Designing a nanobody against a Vibrio MerR family regulator

The target is a MerR family transcriptional regulator from Vibrio, possibly a single domain: MFQIGELAKRCGVSTDTLRFYEKNALISPAGRSDSGYRLYDEENQKQVSFILKAKELGLSLEEIKELLDDSAAR

The starting nanobody, numbered sequentially along its chain: QVQLVESGGGLVQAGGSLRLSCAASGFTDSIFFMAWYRQAPGKEREWVAAISSGKSITKYADSVKGRFTISRDNAKNTVYLQMNSLKPEDTAVYYCYVLTFDSYWGQGTQVTVSA

The two are predicted to dock like this:
């Protein structure tokens, strides 16, 4: 697991972008450190990569959220 | 083993129609959506059309709106591109694309539209 800065580096995006995705419930932290910092994992990295690809294809954030919610329900 | 098998390409005169098919198999993750891209000689690959697994979302590039229709048969896990009113500028290799959390590309099928 890793903090938001490492997730941003792995995905090629800013931490502000990741905070925006989290605010919009597109991603959620995988856990927290003993100090209470948000921790992320490889599944979070895959979710961010998916969001970026879906945006490239012209999907809105609402459409992207629907796709992610449908995947989670299955 | 993931496989994407495109078919339906060929040579057609301008104004004609073709229907492309892409059969997807071997996926262990949920497919979020399937799409078609194309690449003409000397040009960059460009997006053409996409459809979500639930069929609620369809998207088209402006250059093909009203002429191309994307559809999907979930039972066969196959995506189709009905291409009507074809123009010489539609000549390209057409690639099937599947998005799970990862991207998957087909080998491509040639479409050639003669004047």
């Amino acid at each position: 697991m890793f903090q938001i800065g490492e997730l941003a580096k792995r995905c090629g995006v800013s931490t502000d972008t990741l905070r925006f995705y989290e605010k919009n419930a597109l991603i959620s932290p995988a856990g927290r450190s003993d100090s209470g910092y948000r921790l992320y994992d490889e599944e979070n990295q895959k979710q961010v990569s998916f969001i970026l690809k879906a945006k490239e294809l012209g999907l809105s954030l609402e459409e992207i959220k629907e796709l992610l919610d449908d995947s989670a329900a299955r | 083993q993931v496989q994407l098998v495109e078919s339906g390409g060929g040579l057609v005169q301008a104004g004609g129609s073709l229907r492309l098919s892409c059969a997807a198999s071997g996926f262990t993750d949920s497919i979020f959506f399937m799409a078609w891209y194309r690449q003409a000689p000397g040009k960059e690959r460009e997006w053409v059309a996409a459809i979500s697994s639930g069929k609620s979302i369809t998207k088209y590039a402006d250059s093909v709106k009203g002429r191309f229709t994307i559809s999907r048969d979930n039972a066969k896990n196959t995506v189709y591109l009905q291409m009507n009113s074809l123009k010489p500028e539609d000549t390209a290799v057409y690639y099937c694309y599947v998005l799970t959390f990862d991207s998957y590309w087909g080998q491509g099928t040639q479409v050639t539209v003669s004047a």

Every structure and binding effect described here is computed, and none is measured.

1. Problem: The starting binder is our first reference, and it has no reliable placement from which to read contacts. What happens with I to K at position 57 in CDR2, plus F to Q at 101 and S to E at 103 in CDR3? Solution: The variant is predicted to bind more weakly and is set aside. Its placement is also uncertain, so contacts offer no explanation.

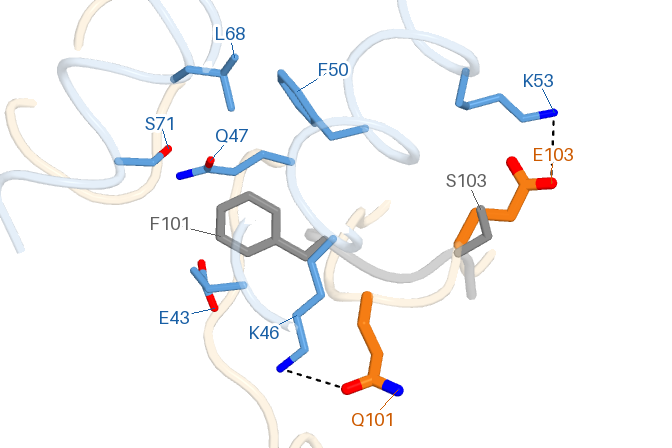
F to Q at 101 and S to E at 103 near target K46, F50 and K53, with old side chains gray, new ones orange and target residues blue. Here and below, any dashes link polar atoms that lie close in one sampled model; the discussion ignores those that don't recur across predictions.

2. Problem: How does the reference respond to F to Y at position 33 in CDR1, with S to D at 52 and I to T at 57 in CDR2? Solution: This more polar combination is computed to be unfavorable. No dependable pose emerges, and the reference stays.

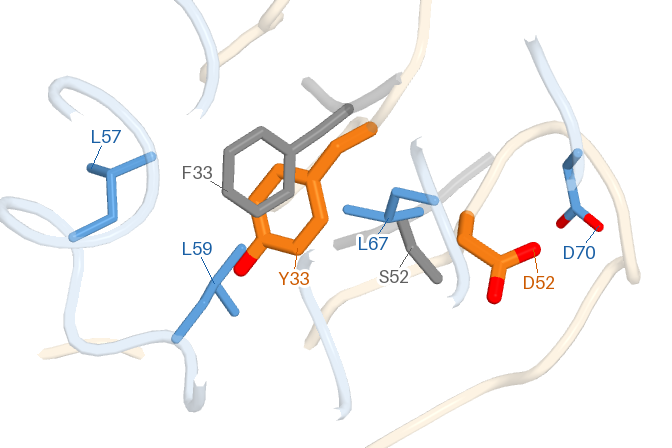
F to Y at 33 and S to D at 52, near target L57, L59 and L67.

3. Problem: What if only a hydroxyl is removed, by S to A at position 103? Solution: Predicted binding is essentially unchanged, and the substitution is not kept. The alanine rests against target K53, apparently to little effect here.

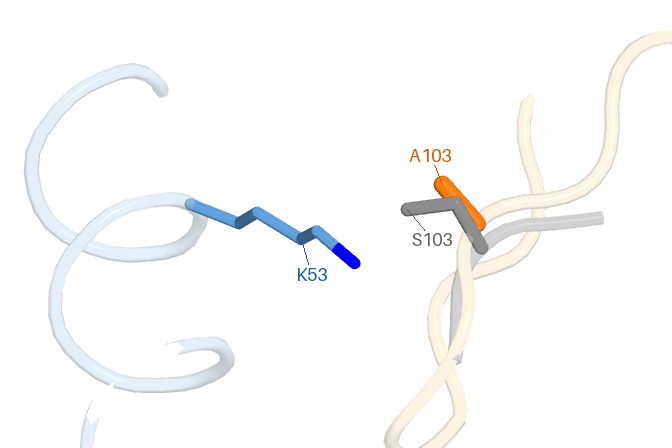
S to A at 103, beside target K53.

4. Problem: What follows from rearranging charges through F to K at position 32 in CDR1, D to G at 102 and S to E at 103? Solution: The set is computed to be about neutral. The binder's position remains unresolved, and the reference stands.

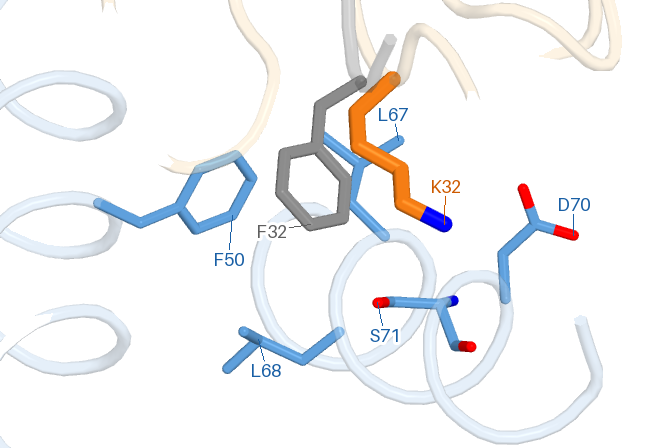
F to K at 32, near target F50, L67 and S71.

5. Problem: How do aromatic side chains fare, with F to Y at position 32, K to Y at 59 in CDR2 and S to W at 103? Solution: Weaker binding is predicted, so they are dropped. Large rings can bury much surface, but these yield no convincing pose.

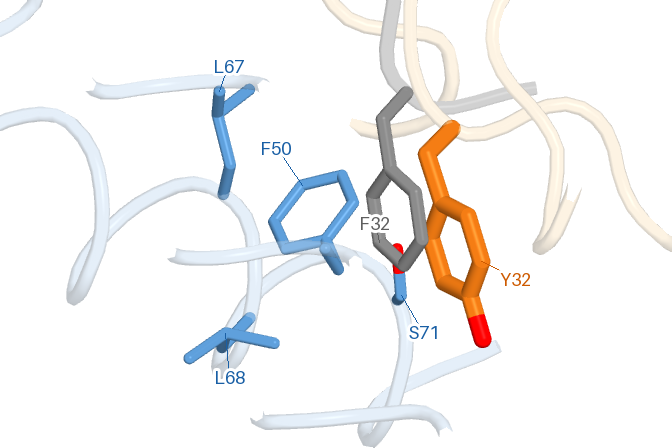
F to Y at 32, near target F50, L67 and S71.

6. Problem: What do you expect from S to M at position 52, K to F at 59 and F to T at 101? Solution: The combination is computed to be unfavorable. CDR2 becomes more hydrophobic and CDR3 less so, but without a trustworthy pose the cause stays open.

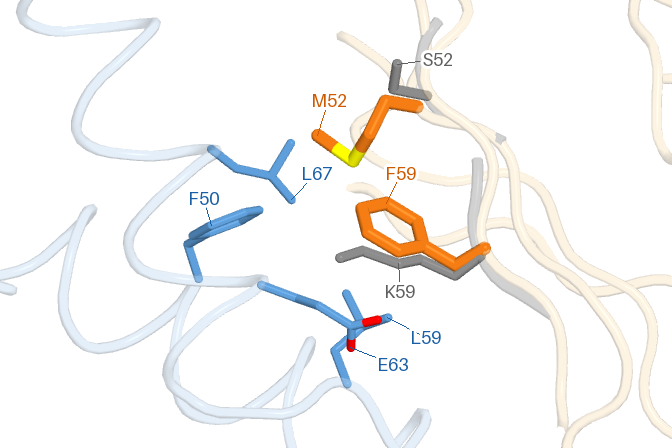
K to F at 59 and S to M at 52 near target L59, E63 and L67, with the old binder laid onto the new pose.

7. Problem: Suppose two rings give way to small side chains, F to V at position 32 and F to A at 101, alongside K to H at 59. Which way does the prediction move? Solution: It moves toward weaker binding, again with no reliable contacts to interpret.

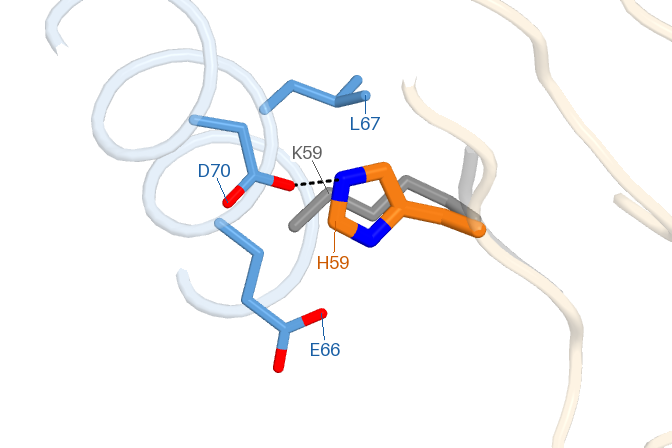
K to H at 59 near target E66, L67 and D70, with the old binder laid onto the new pose.

8. Problem: Still working from the starting design, what comes of F to E at position 32, S to D at 52 and D to P at 102? Solution: This variant is predicted to bind more weakly. Added acids or a proline-constrained CDR3 could be responsible, but the structure is too uncertain to say.

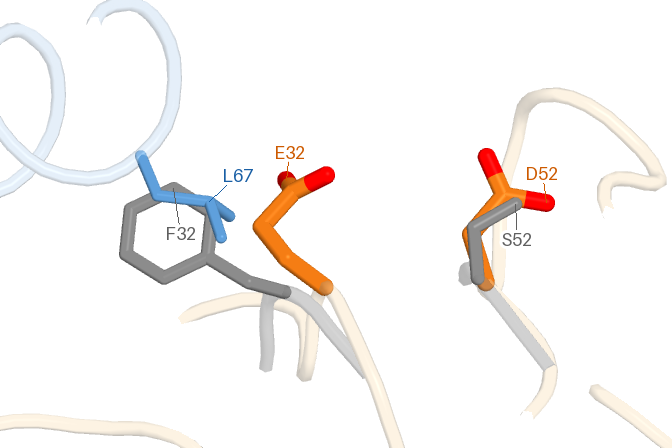
F to E at 32 and S to D at 52 near target L67, with the old binder laid onto the new pose.

9. Problem: What about F to K at position 32, with L to F at 99 and F to L at 101 in CDR3? Solution: The design is predicted to bind far more tightly and becomes the reference. Binder K32 lies against target F50 and S71, hydrogen bonding to the latter. Binder F99 meets target F50 and K53, while binder L101 meets target K46 and F50. Enclosing the F50 ring with hydrocarbon, including lysine's long stem, plausibly anchors the binder. No single substitution can take the credit, and K32 in different company brings no gain in step 4.

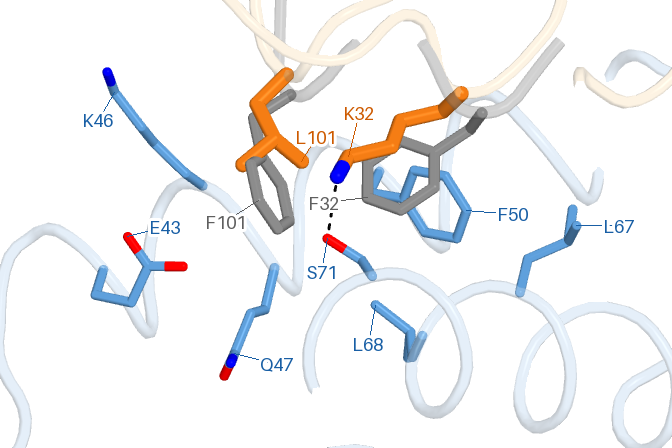
F to L at 101 and F to K at 32, near target K46, F50 and S71.

10. Problem: Binder F33 now contacts target F50, K53, A54 and L57; binder S52 touches target L67; and binder S103 grazes target K53. What follows from F to H at position 33, S to T at 52 and S to E at 103? Solution: The modelled interface deteriorates sharply, and the reference is retained. The variant has no dependable pose. One possibility is that polar histidine suits this largely hydrophobic patch poorly, though the other substitutions may contribute.

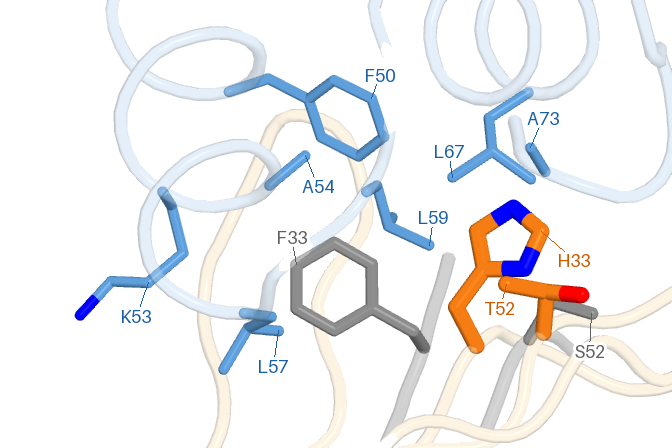
F to H at 33 and S to T at 52, near target F50, L57 and L67.

11. Problem: Binder K32 touches target F50 and S71, binder I57 target E63 and L67, and binder L101 target K46 and F50. How do K to L at position 32, I to V at 57 and L to D at 101 fare? Solution: Much weaker binding is predicted, and the set is discarded. Placement becomes uncertain. Leucine cannot make lysine's side-chain hydrogen bond, and a carboxylate beside target F50 may be costly to bury.

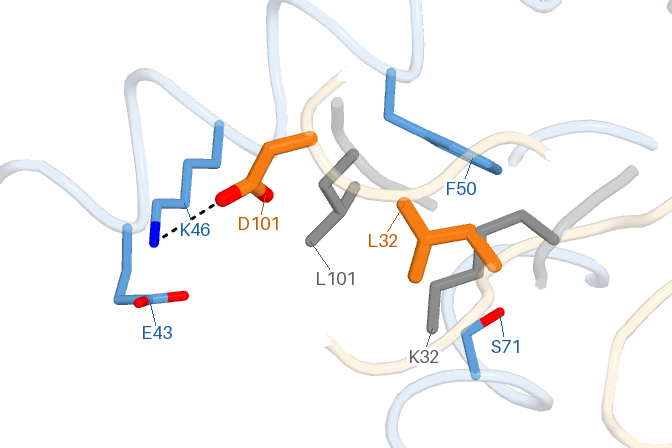
K to L at 32 and L to D at 101, near target K46, F50 and S71.

12. Problem: From those same contacts, with binder S52 against target L67, what happens with K to R at position 32, S to F at 52 and L to N at 101? Solution: Predicted binding holds about level, so the reference stays. Binder R32 keeps target F50 but loses S71, and binder N101 keeps only target K46. Binder F52 reaches target F50, L57, L59 and L67. Elsewhere, binder F99 gains target S49, while binder K59 and Y97 release target G58 and K53, respectively. The new ring's packing may offset the losses.

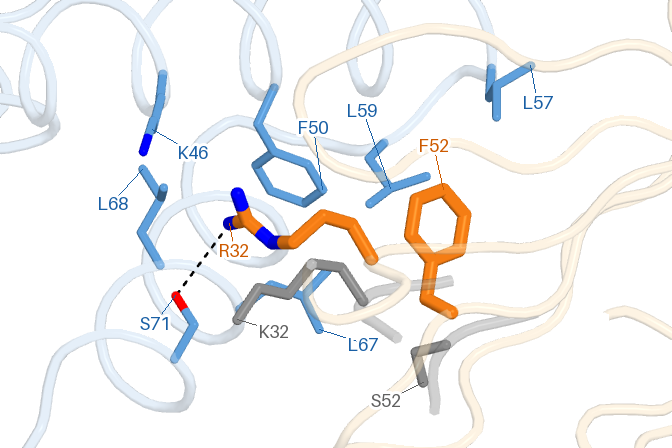
S to F at 52 and K to R at 32, near target F50, L57, L59 and L67.

13. Problem: Binder I57 contacts target E63 and L67. Binder K59 lies along the target's G58 and L59 loop and forms a salt bridge with its E63, while binder Y97 in CDR3 touches target K53. What do I to H at position 57, K to W at 59 and Y to Q at 97 do? Solution: They are computed to be strongly unfavorable and are not kept. No reliable pose remains. Losing the salt bridge is a plausible contributor, inseparable here from the other changes.

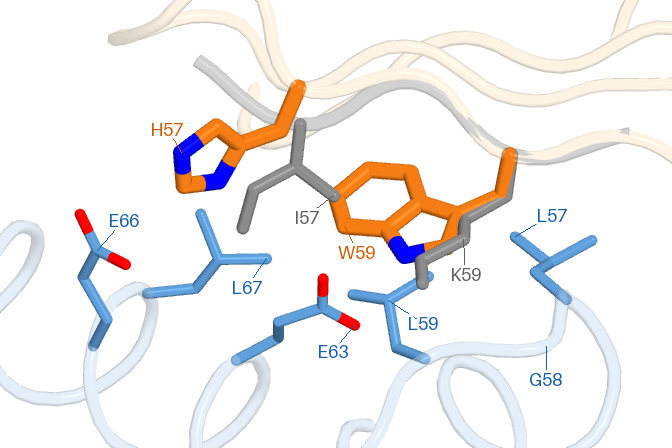
K to W at 59 and I to H at 57 near target G58, L59 and E63, with the variant laid onto the earlier design's pose.

14. Problem: Binder A35 in CDR1 only brushes target L57, binder K32 meets target F50 and S71, and binder I57 meets target E63 and L67. What results from K to N at position 32, A to Y at 35 and I to L at 57? Solution: The variant is predicted to bind far more weakly, leaving the reference in place. Its contacts cannot be assigned. Tyrosine may crowd a space suited to alanine, and asparagine may lack lysine's reach.

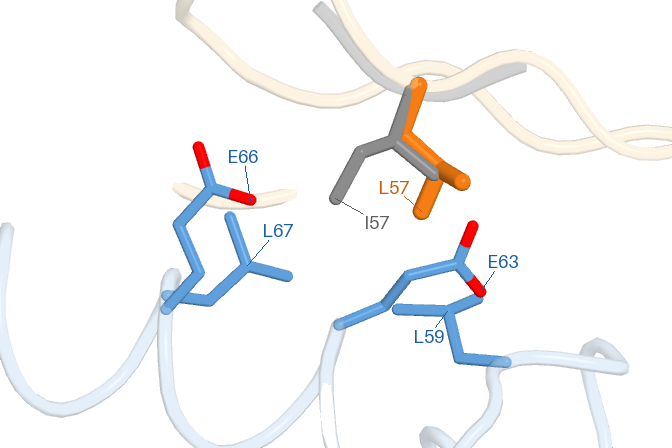
I to L at 57 near target L59, E63 and L67, with the variant laid onto the earlier design's pose.

15. Problem: Binder F99 sits against target F50 and K53. What is the effect of F to D at position 99 alone? Solution: The modelled interface improves, and this becomes the reference. Binder D99 still touches target F50 and forms a salt bridge with target K53. Binder S30 gains target A72, and binder K32 now lies against target L67 and hydrogen bonds to its backbone. The gain belongs to this substitution, probably through charge pairing and a small resettling of CDR1.

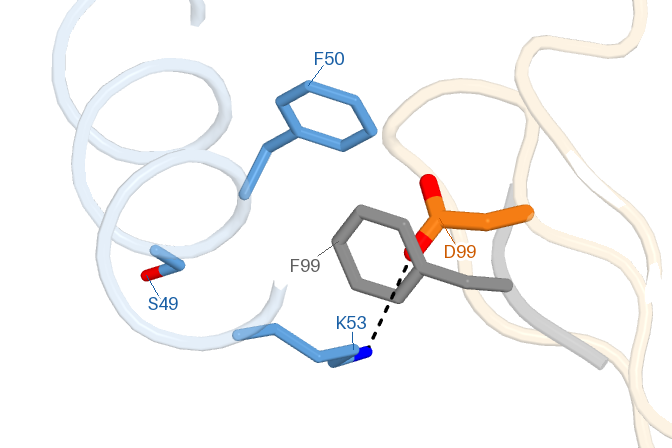
F to D at 99, beside target S49, F50 and K53.

16. Problem: In this reference, binder F33 contacts target F50 and L57, binder S53 in CDR2 skims target D70, and binder I57 touches target E63. What comes of F to L at position 33, S to G at 53 and I to L at 57? Solution: Computed binding is about the same, and the set is not carried forward. Binder L33 meets target F50 and L67, binder L57 meets target L59 and E63, and binder G53 has no lasting partner. Binder L101 gains target Q47, but binder S30 loses target A72, and binder K32 loses its packing against target L67 and a hydrogen bond to the target D70 backbone. These changes seem to cancel.

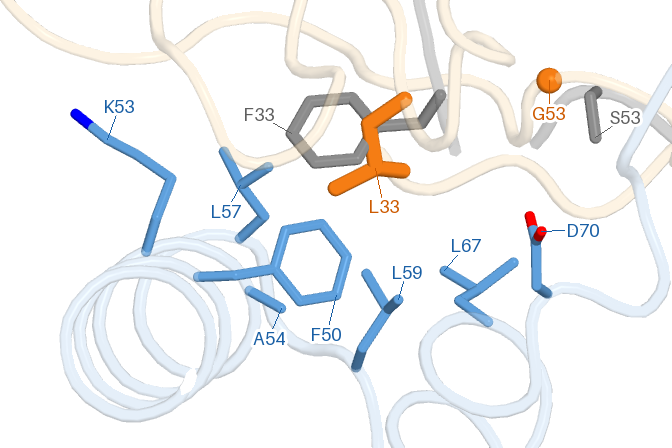
F to L at 33 and S to G at 53, near target F50, L67 and D70.

17. Problem: Binder F33 touches target F50 and L57, binder D99 touches target F50 and pairs with target K53, and binder S103 hydrogen bonds to that lysine. What happens with F to I at position 33, D to L at 99 and S to A at 103? Solution: Tighter binding is predicted, making this the reference. Binder I33 nestles among target F50, L57, L59 and L67. Binder L99 covers target F50 and K53, and binder A103 also rests on that lysine. Binder A35 and framework Y37 gain packing against target L57, with Y37 also hydrogen bonding to target E56. Binder S30 loses target A72, and binder Y97 loses a hydrogen bond to target K53. Broader hydrophobic packing appears to outweigh the lost polar bonds, although the three effects cannot be separated.

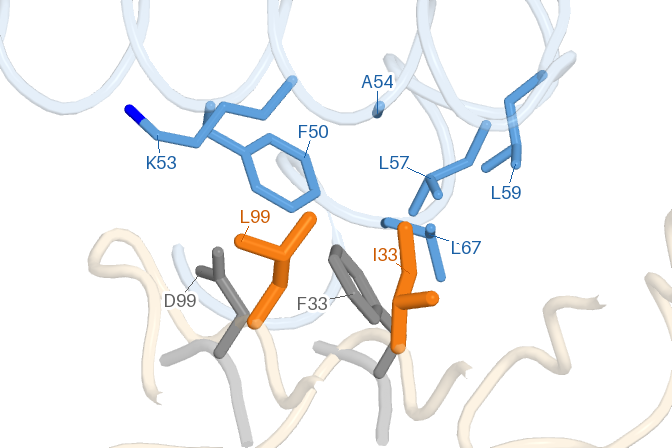
F to I at 33 and D to L at 99, near target F50, K53, L57 and L67.

The best design overall is the one from step 17: QVQLVESGGGLVQAGGSLRLSCAASGFTDSIKIMAWYRQAPGKEREWVAAISSGKSITKYADSVKGRFTISRDNAKNTVYLQMNSLKPEDTAVYYCYVLTLDAYWGQGTQVTVSA

It carries F to K at position 32, F to I at 33, F to L at 101 and S to A at 103, with position 99 back to its original leucine. It is predicted to bind far more tightly than the start, with moderate confidence in the modelled interface.

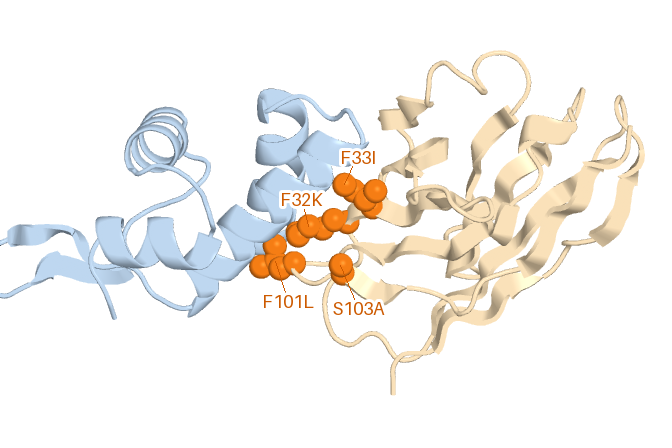
The whole final complex, with the target pale blue, the binder pale orange and side chains that differ from the start as orange spheres.

What, then, does this target want? The predictions favor aliphatic cover for its hydrophobic F50, L57, L59 and L67. Binder I33 reaches all four, binder L99 and L101 flank target F50, and binder A35, Y37, W47, A50 and Y97 surround target L57. Position 99 needs no ring: aspartate can pair with target K53, or leucine can pack against it in the company of binder I33 and A103.

Around this core, the favored design has matched polar partners. Binder K32 hydrogen bonds to target S71 and the L67 backbone, binder Y37 and W47 hydrogen bond to target E56, and binder K59 and D102 form salt bridges with target E63 and K46, respectively. The predictions lean against replacing binder K59, putting leucine or asparagine at 32, or introducing a polar ring at 33, bulk at 35 or an acid at 101, though each caution rests on substitutions made in combination.